Antibody Fv designs against an AMIN domain-containing protein

The target is an AMIN domain-containing protein from unclassified Candidatus Rokubacteria, possibly a single domain of it.

Target sequence: MAYKSFALDKPSRVVVDFERAQLAMADDDTIEVGNAILRRIRSSQSSPTSVRVVLDLARPRPFWIEPQAEGVVIHLGAARRP

Starting Fv, numbered sequentially along each chain: VH: EVKLEESGGGLVQPGGSMKLSCAASGFTFSEHLMDWVRQSPEKGLEWVAEIRNKQNNYAIHYAESVKGRFTVSRDDSKSSVYLQMNSLRAEDTGIYYCSGAGLLYWGQGTLVTVSA VL: QVVLTQSPGIMSASPGEKVTITCSASSSLSFIYWFQQKPGTSPKLWIYSTSSRVSGVPARFRGSGSGTSYSLTISRMEAEDAATYYCQQSTKLPLTFGGGTKLEIK

Computed backbone of the complex, before any changes:
């Protein structure tokens, strides 16, 4: 799955944009998590062909993305790569 | 305003080579995957290749019909994507479109004719 | 690869008629796109997420379906709707298009 990711400050968040992607639901979605690392996950159809997922962080965290056949795993709390 | 402009098409003999170019503007080219799609009366619209952005290691995938003969590349500093076509066959004849952001943006196309 | 079969290949409709174009997939998909193409121009993304209209697409266009069966409906044909329509899937590589439905105005 094609993607782009970056971190933002104020507030701390991780953004992942997926290309060739559609939300399963027509509406934007928010999942409240509320733990020490992750406050919530928001998603929206950001263009006809792309989806934006935002992870609202409790505080700044390094992250890395593990590609999978039908999606990604977003790892919070450590940068994985050399 | 988004623009994609293909160039480099023309007449070529079977077995020959040709390189297509596509210049992009009006969007952040380096952040988006790019595709080549071709169209002919016999086969309709046929996806040819994709090339992903730098964060995805410029990953490339080809249609089976062109694998080994075509090479896609990109130059983010020039906001351009290219298609090198070798060992051309009559069935490669068609209009070649450059497309961006997951088939959202399309150029006008450039005609490639492979004929003896 | 996923084969998309469109029906009909060609059809004509009078102004005001309801038009339905179908797209059948050889395996289940999560969603499809529809493209409109007029002679001498490139394809334009018309419907995304199976049923969502791209900005500027008239409300008379409706996409629907799921799994292996999808359709594009024009509730009231207008002359400007004469074009070729393609369904397209991006669920699996290689990306594939339907064979197209050429819609003509009577």
């Amino acid at each position: 799955m094609a993607y782009k990711s970056f971190a933002l400050d104020k507030p701390s968040r991780v953004v992942v944009d997926f290309e060739r992607a559609q939300l399963a639901m027509a509406d934007d979605d928010t999942i409240e998590v509320g733990n020490a690392i992750l406050r919530r996950i928001r998603s929206s159809q950001s263009s006809p062909t792309s989806v934006r997922v935002v992870l609202d962080l409790a505080r700044p965290r390094p992250f890395w993305i593990e590609p999978q056949a039908e999606g990604v795993v977003i790892h919070l709390g450590a940068a994985r790569r050399p | 305003e988004v623009k994609l402009e293909e160039s480099g098409g023309g007449l070529v003999q079977p077995g020959g080579s040709m390189k297509l170019s596509c210049a992009a503007s009006g969007f952040t080219f380096s952040e988006h995957l790019m595709d080549w799609v071709r169209q002919s009366p016999e086969k309709g619209l046929e996806w040819v290749a994709e090339i992903r952005n730098k964060q995805n290691n410029y990953a490339i995938h080809y249609a089976e019909s062109v694998k080994g003969r075509f090479t896609v590349s990109r130059d983010d500093s020039k906001s351009s994507v290219y298609l090198q076509m070798n060992s051309l066959r009559a069935e490669d004849t068609g209009i070649y479109y450059c497309s961006g952001a997951g088939l959202l943006y399309w150029g006008q196309g450039t005609l490639v004719t492979v004929s003896a | 690869q996923v084969v998309l079969t469109q029906s009909p290949g060609i059809m004509s409709a009078s102004p005001g008629e309801k038009v339905t174009i179908t797209c059948s997939a050889s395996s289940s998909l999560s969603f499809i796109y529809w493209f409109q193409q007029k002679p001498g121009t490139s394809p334009k993304l018309w419907i995304y997420s199976t049923s969502s209209r791209v900005s500027g697409v008239p409300a008379r266009f409706r996409g629907s379906g799921s799994g292996t069966s999808y359709s594009l409906t024009i509730s009231r044909m207008e002359a400007e709707d004469a074009a070729t329509y393609y369904c397209q899937q991006s669920t699996k590589l290689p990306l594939t298009f339907g064979g197209g439905t050429k819609l003509e105005i009577k």

All structures and binding effects here are computed rather than measured, and they may be mistaken.

Q: In the starting design, VH D35 forms a salt bridge with target R20, VL F31 touches target Q22, and VL Y33 hydrogen-bonds to Q22 and touches target T49. What does VH D35->M + VL F31->S + VL Y33->M do?

A: Predicted affinity falls sharply, and no reliable pose emerges. Losing both a charge pair and the aromatic rings beside Q22 is a plausible cause, though the edits cannot be separated.

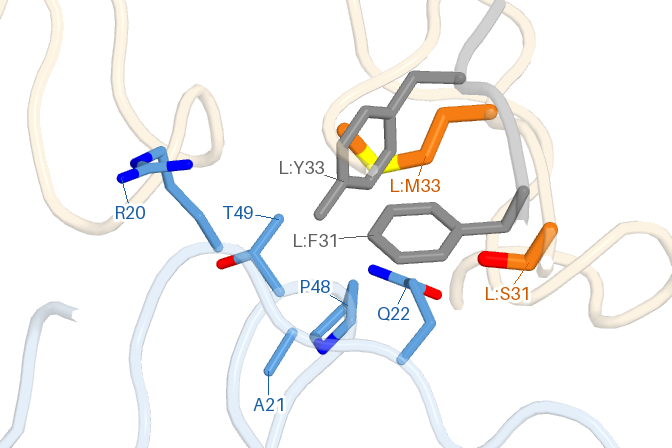
VL Y33->M and VL F31->S near target R20, Q22 and T49, with old side chains gray, new ones orange and target residues blue. Throughout, dashed lines are the polar contacts of just the one model drawn; some don't hold up in repeat predictions, and the text doesn't count them.

Q: VH L33 lies against target E19 and R20, and its backbone hydrogen-bonds to E19. What follows from VH L33->Y + VH D35->S + VL Y33->F, which also alters the partners of R20 and Q22?

A: This design comes out far behind in the prediction, with no dependable pose. The acid facing R20 is again missing, but a bulky tyrosine or the lost VL hydroxyl could also be responsible.

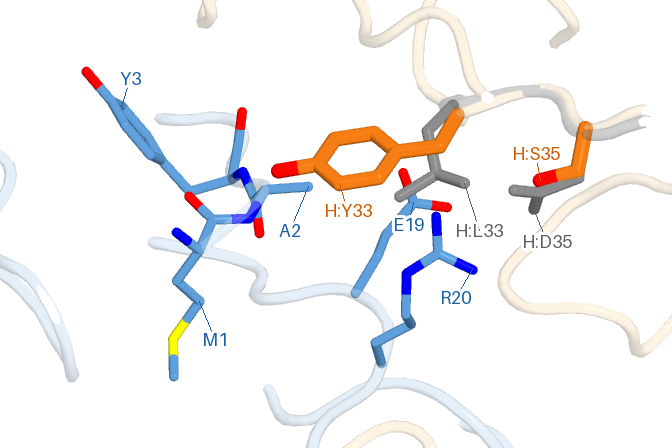
VH L33->Y and VH D35->S overlaid on the parent's pose, near target Y3, E19 and R20.

Q: What about VH L33->A alone, at that same contact with target E19 and R20?

A: The edit is expected to hurt badly, and the complex cannot be placed with confidence. Alanine can still make backbone bonds, so leucine's nonpolar bulk probably matters.

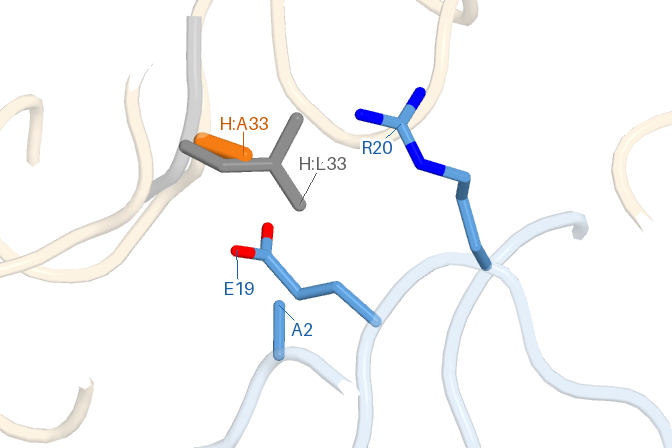
VH L33->A overlaid on the parent's pose, near target A2, E19 and R20.

Q: VH R52 rests against target M1 and A2, and VH L104 against target P48. How does VH R52->T + VH L104->N fare?

A: Predicted affinity is about level, so the starting design remains the parent sequence. VH T52 keeps the A2 contact, while VH N104 only grazes target S47, P48 and T49. Neither original side chain seems essential.

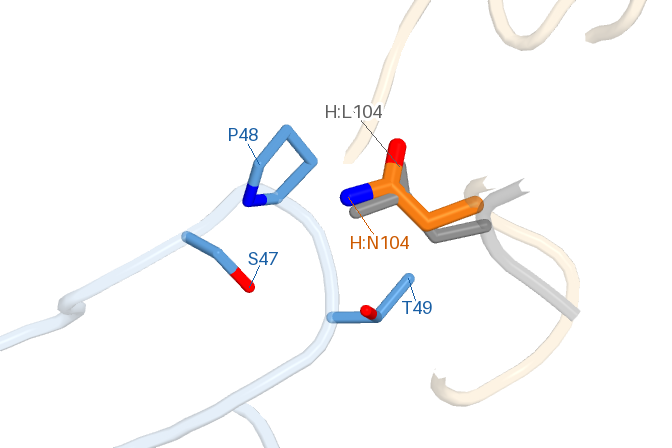
VH L104->N beside target S47, P48 and T49.

Q: What happens with VH R52->G, which removes the side chain touching target M1 and A2?

A: The prediction hardly moves, and the edit is not kept. Glycine makes no lasting contact, but VH N56 now reaches A2. The arginine apparently contributes little.

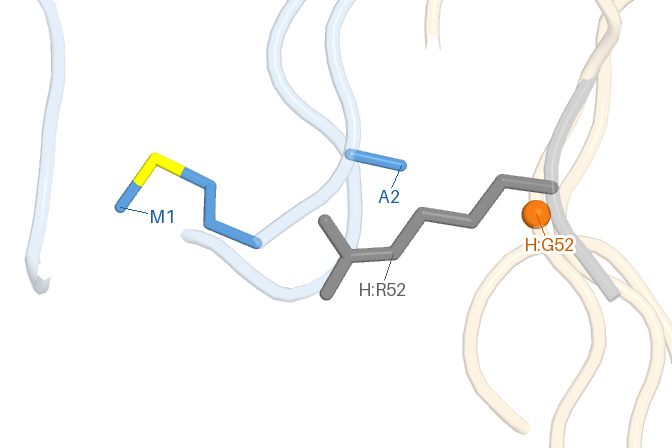
VH R52->G beside target M1 and A2.

Q: VH N56 touches target Y3 and hydrogen-bonds to its backbone. What is the effect of VH N56->F?

A: Predicted affinity falls. The ring merely brushes target D17, while VH N53 loses its hydrogen bond to Y3 and VH Q55 its bonds to target S5. An exposed strand backbone needs polar partners, and phenylalanine seems to unsettle the whole CDR-H2 arrangement.

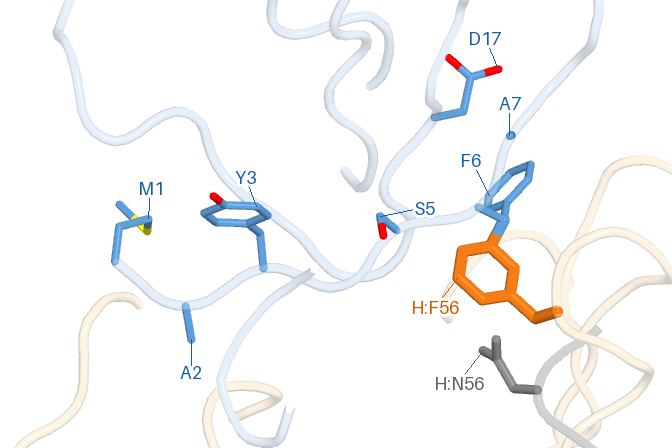
VH N56->F near target Y3, S5 and D17.

Q: VL S49 sits against target Q22, hydrogen-bonding through both backbone and side chain. How does VL S49->G compare?

A: It comes out ahead in the prediction and becomes the parent sequence. Glycine retains only the backbone bond, VL Y33 loses touch with Q22, and VL V54 with target P48. These losses do not explain the gain, though glycine may ease crowding or backbone strain.

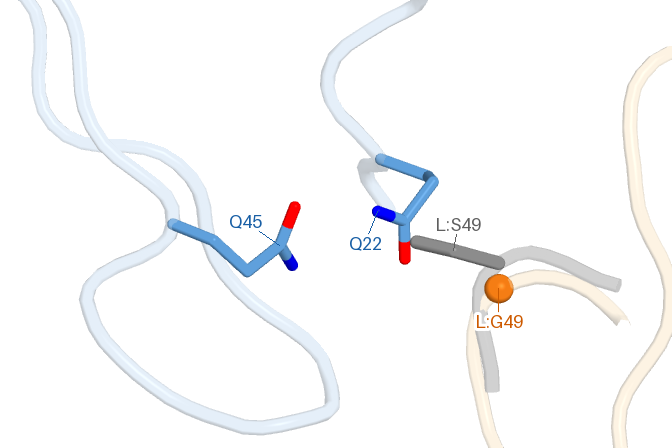
VL S49->G near target Q22 and Q45.

Q: VH E31 forms a salt bridge with target K4. VH Q55 lies along target Y3, K4 and S5, hydrogen-bonding to the backbone and side chain of S5. What does VH E31->D + VH Q55->E do?

A: Predicted affinity rises, and both edits join the parent sequence. VH E55 preserves the glutamine's contacts, VH D31 touches K4 without the salt bridge in this model, and VL Y33 regains its bond to target Q22. Extra negative charge near K4 may help, but neither edit is tested alone.

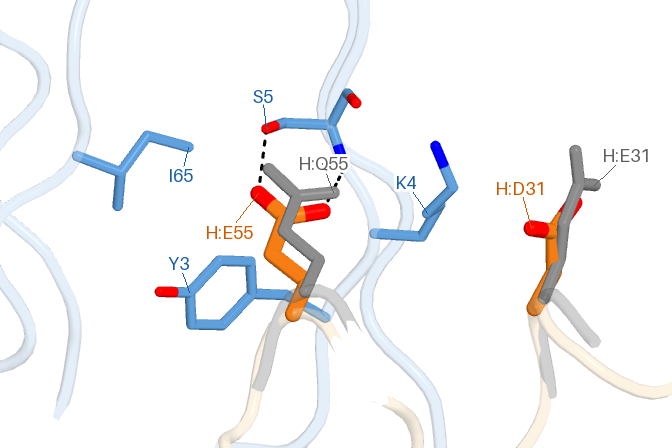
VH Q55->E and VH E31->D beside target Y3, K4 and S5.

Q: VH D31 now touches target K4, and VL F31 touches target Q22. What comes of VH D31->S + VL F31->L?

A: The pair is expected to hurt and is dropped. Serine hydrogen-bonds to K4 and leucine still meets Q22, though VL Y33 loses contact with target T49. The cost could lie in the missing charge, the missing ring or both.

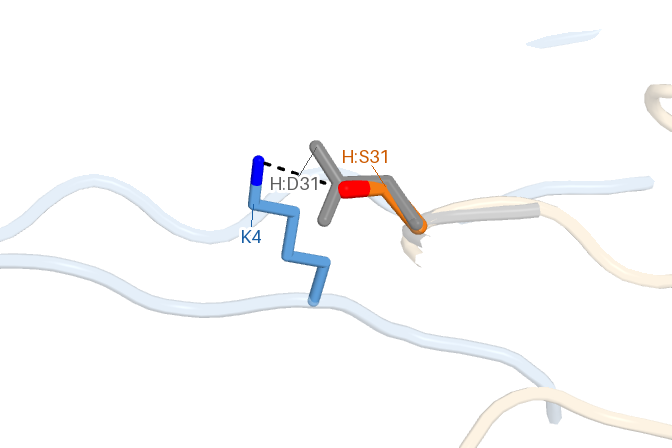
VH D31->S beside target K4.

Q: VL Y48, a framework residue, rests against target P48. What does VL Y48->F change?

A: Predicted affinity stays about the same, and the parent sequence stands. Phenylalanine touches target Q45 as well as P48, while VL Y33 loses its bond to target Q22. The hydroxyl at VL 48 appears dispensable.

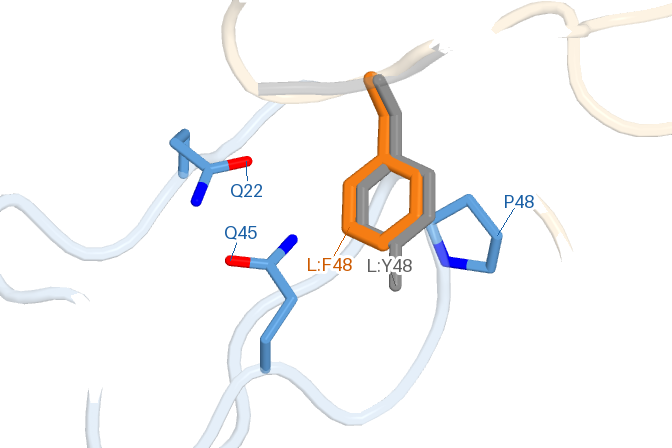
VL Y48->F near target Q22, Q45 and P48.

Q: VH L33 still lies against target E19 and R20. How does VH L33->F perform?

A: It comes out behind in the prediction. The ring keeps E19 and reaches target M1 and Y3 but leaves R20, and VH N56 loses its bond to the Y3 backbone. Together with the alanine result, this suggests a space best filled by a medium-sized aliphatic side chain.

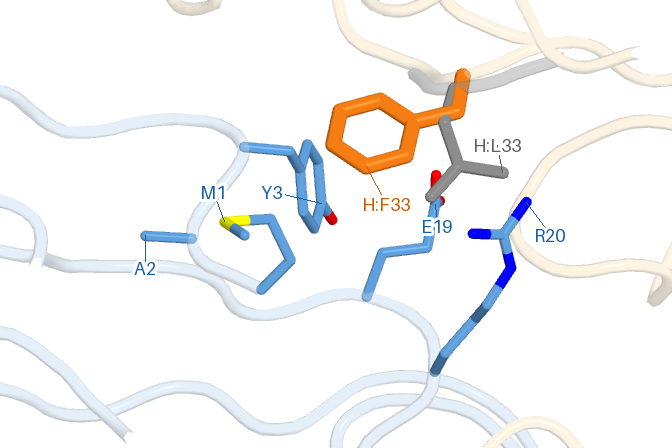
VH L33->F near target M1, Y3, E19 and R20.

Q: VH E55 runs along target Y3 to S5 and hydrogen-bonds to S5, while VH G102 only skims target E19, R20 and T49. What results from VH E55->S + VH G102->Y?

A: Predicted affinity falls steeply, with no trustworthy pose. Serine may be too short to reach S5, or tyrosine too large for the space at the centre of the interface.

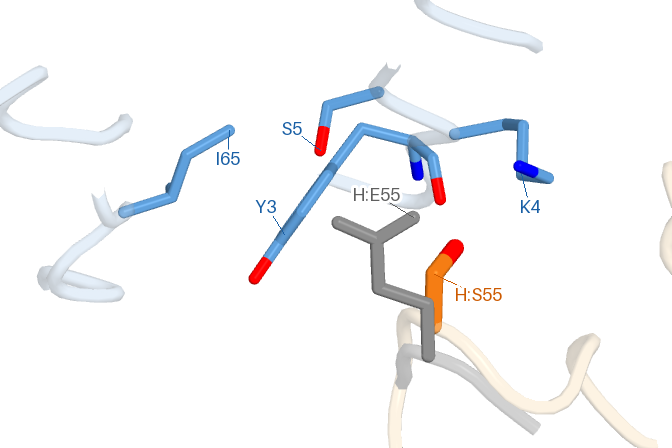
VH E55->S overlaid on the parent's pose, near target Y3, K4 and S5.

Q: VH H32 hydrogen-bonds to target E19, VL Y48 touches target P48, and VL L95 touches target R20. What about VH H32->R + VL Y48->F + VL L95->H?

A: The combination is expected to help, and all three edits enter the parent sequence. VH R32 forms a salt bridge with E19, VL H95 adds a hydrogen bond to R20, and VL F48 again spans target Q45 and P48. Since VL Y48->F was neutral alone, better polar pairing with E19, R20 or both is the likelier source.

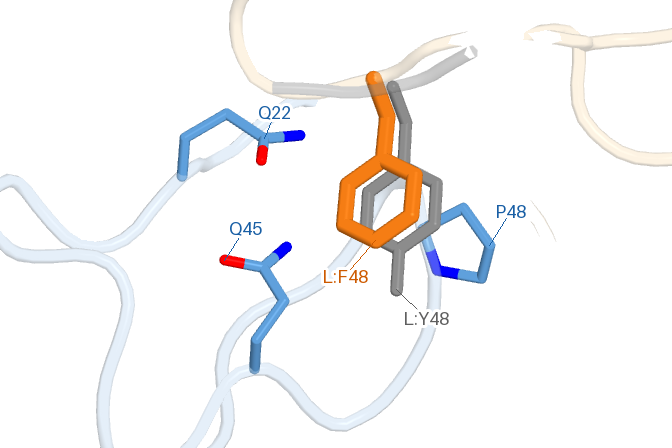
VL Y48->F beside target Q22, Q45 and P48.

Q: VH E55 hydrogen-bonds to target S5, VH N56 to the backbone of target Y3, and VH L104 touches target P48. How does VH E55->D + VH N56->Q + VH L104->I fare?

A: It lands far behind in the prediction. VH D55 keeps the S5 backbone bond but loses the side-chain one, and VH Q56 bonds to Y3 itself instead of its backbone. VH I104 touches P48 and target T49, and VL Y33 loses its bond to target Q22. Since VH 104 tolerated asparagine, altered reach at VH 55 and 56 is the more probable cause.

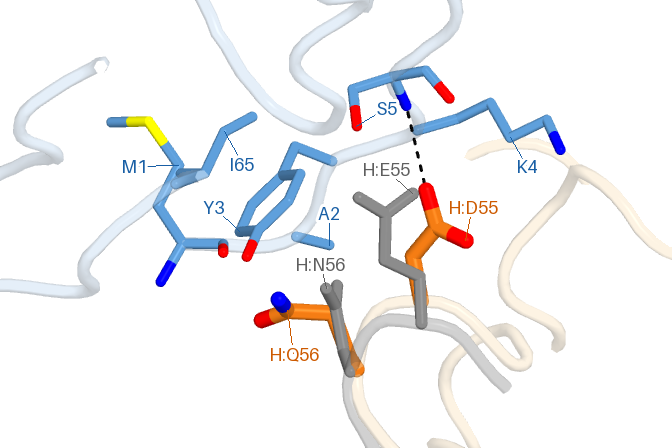
VH E55->D and VH N56->Q near target A2, Y3, K4 and S5.

Q: VH D35 forms a salt bridge with target R20, and VL H95 hydrogen-bonds to the same arginine. What does VH D35->A + VL H95->Y do?

A: Predicted affinity drops heavily, and no convincing pose is found. Removing the acid while adding a larger ring probably spoils the site that holds R20.

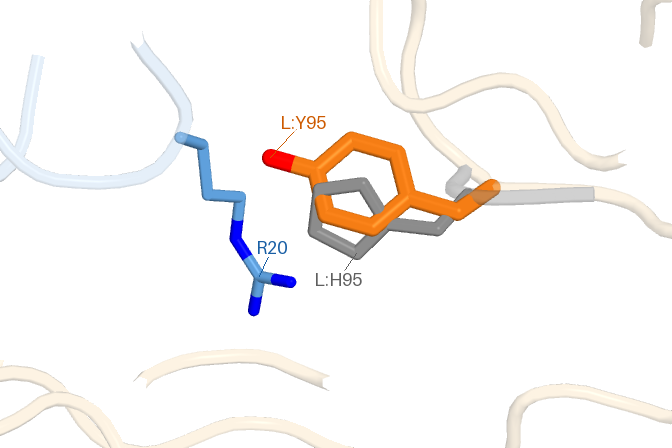
VL H95->Y overlaid on the parent's pose, beside target R20.

The best design overall carries VH E31->D + VH H32->R + VH Q55->E + VL Y48->F + VL S49->G + VL L95->H. It comes out far ahead of the start in the prediction, with a confidently modelled interface in which VH D31 does form a salt bridge with target K4.

Final sequence: VH: EVKLEESGGGLVQPGGSMKLSCAASGFTFSDRLMDWVRQSPEKGLEWVAEIRNKENNYAIHYAESVKGRFTVSRDDSKSSVYLQMNSLRAEDTGIYYCSGAGLLYWGQGTLVTVSA VL: QVVLTQSPGIMSASPGEKVTITCSASSSLSFIYWFQQKPGTSPKLWIFGTSSRVSGVPARFRGSGSGTSYSLTISRMEAEDAATYYCQQSTKLPHTFGGGTKLEIK

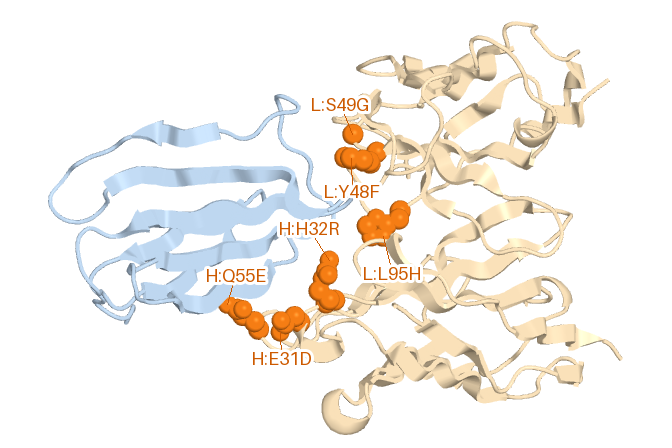
The whole final complex, with the target pale blue, the binder pale orange and side chains that differ from the start as orange spheres.

The predictions favor charge and shape matching around target E19 and R20: arginine at VH 32, leucine at VH 33, acids at VH 35 and 50, and histidine at VL 95. Every design lacking VH D35 fares far worse, although each also carries other edits.

Along target Y3 to S5, they favor polar side chains of suitable reach, with asparagine at VH 53 and 56, glutamate at VH 55 and an acid at VH 31 facing K4. Around target Q22, P48 and T49, the preferred design has glycine at VL 49 and aromatic rings at VL 31, 33 and 48. VH 52 and 104 appear more forgiving.

The predictions argue against shrinking or enlarging VH L33, putting a ring at VH 56, and combinations that shorten VH 55, add bulk at VH 102 or strip charge from the partners of target R20.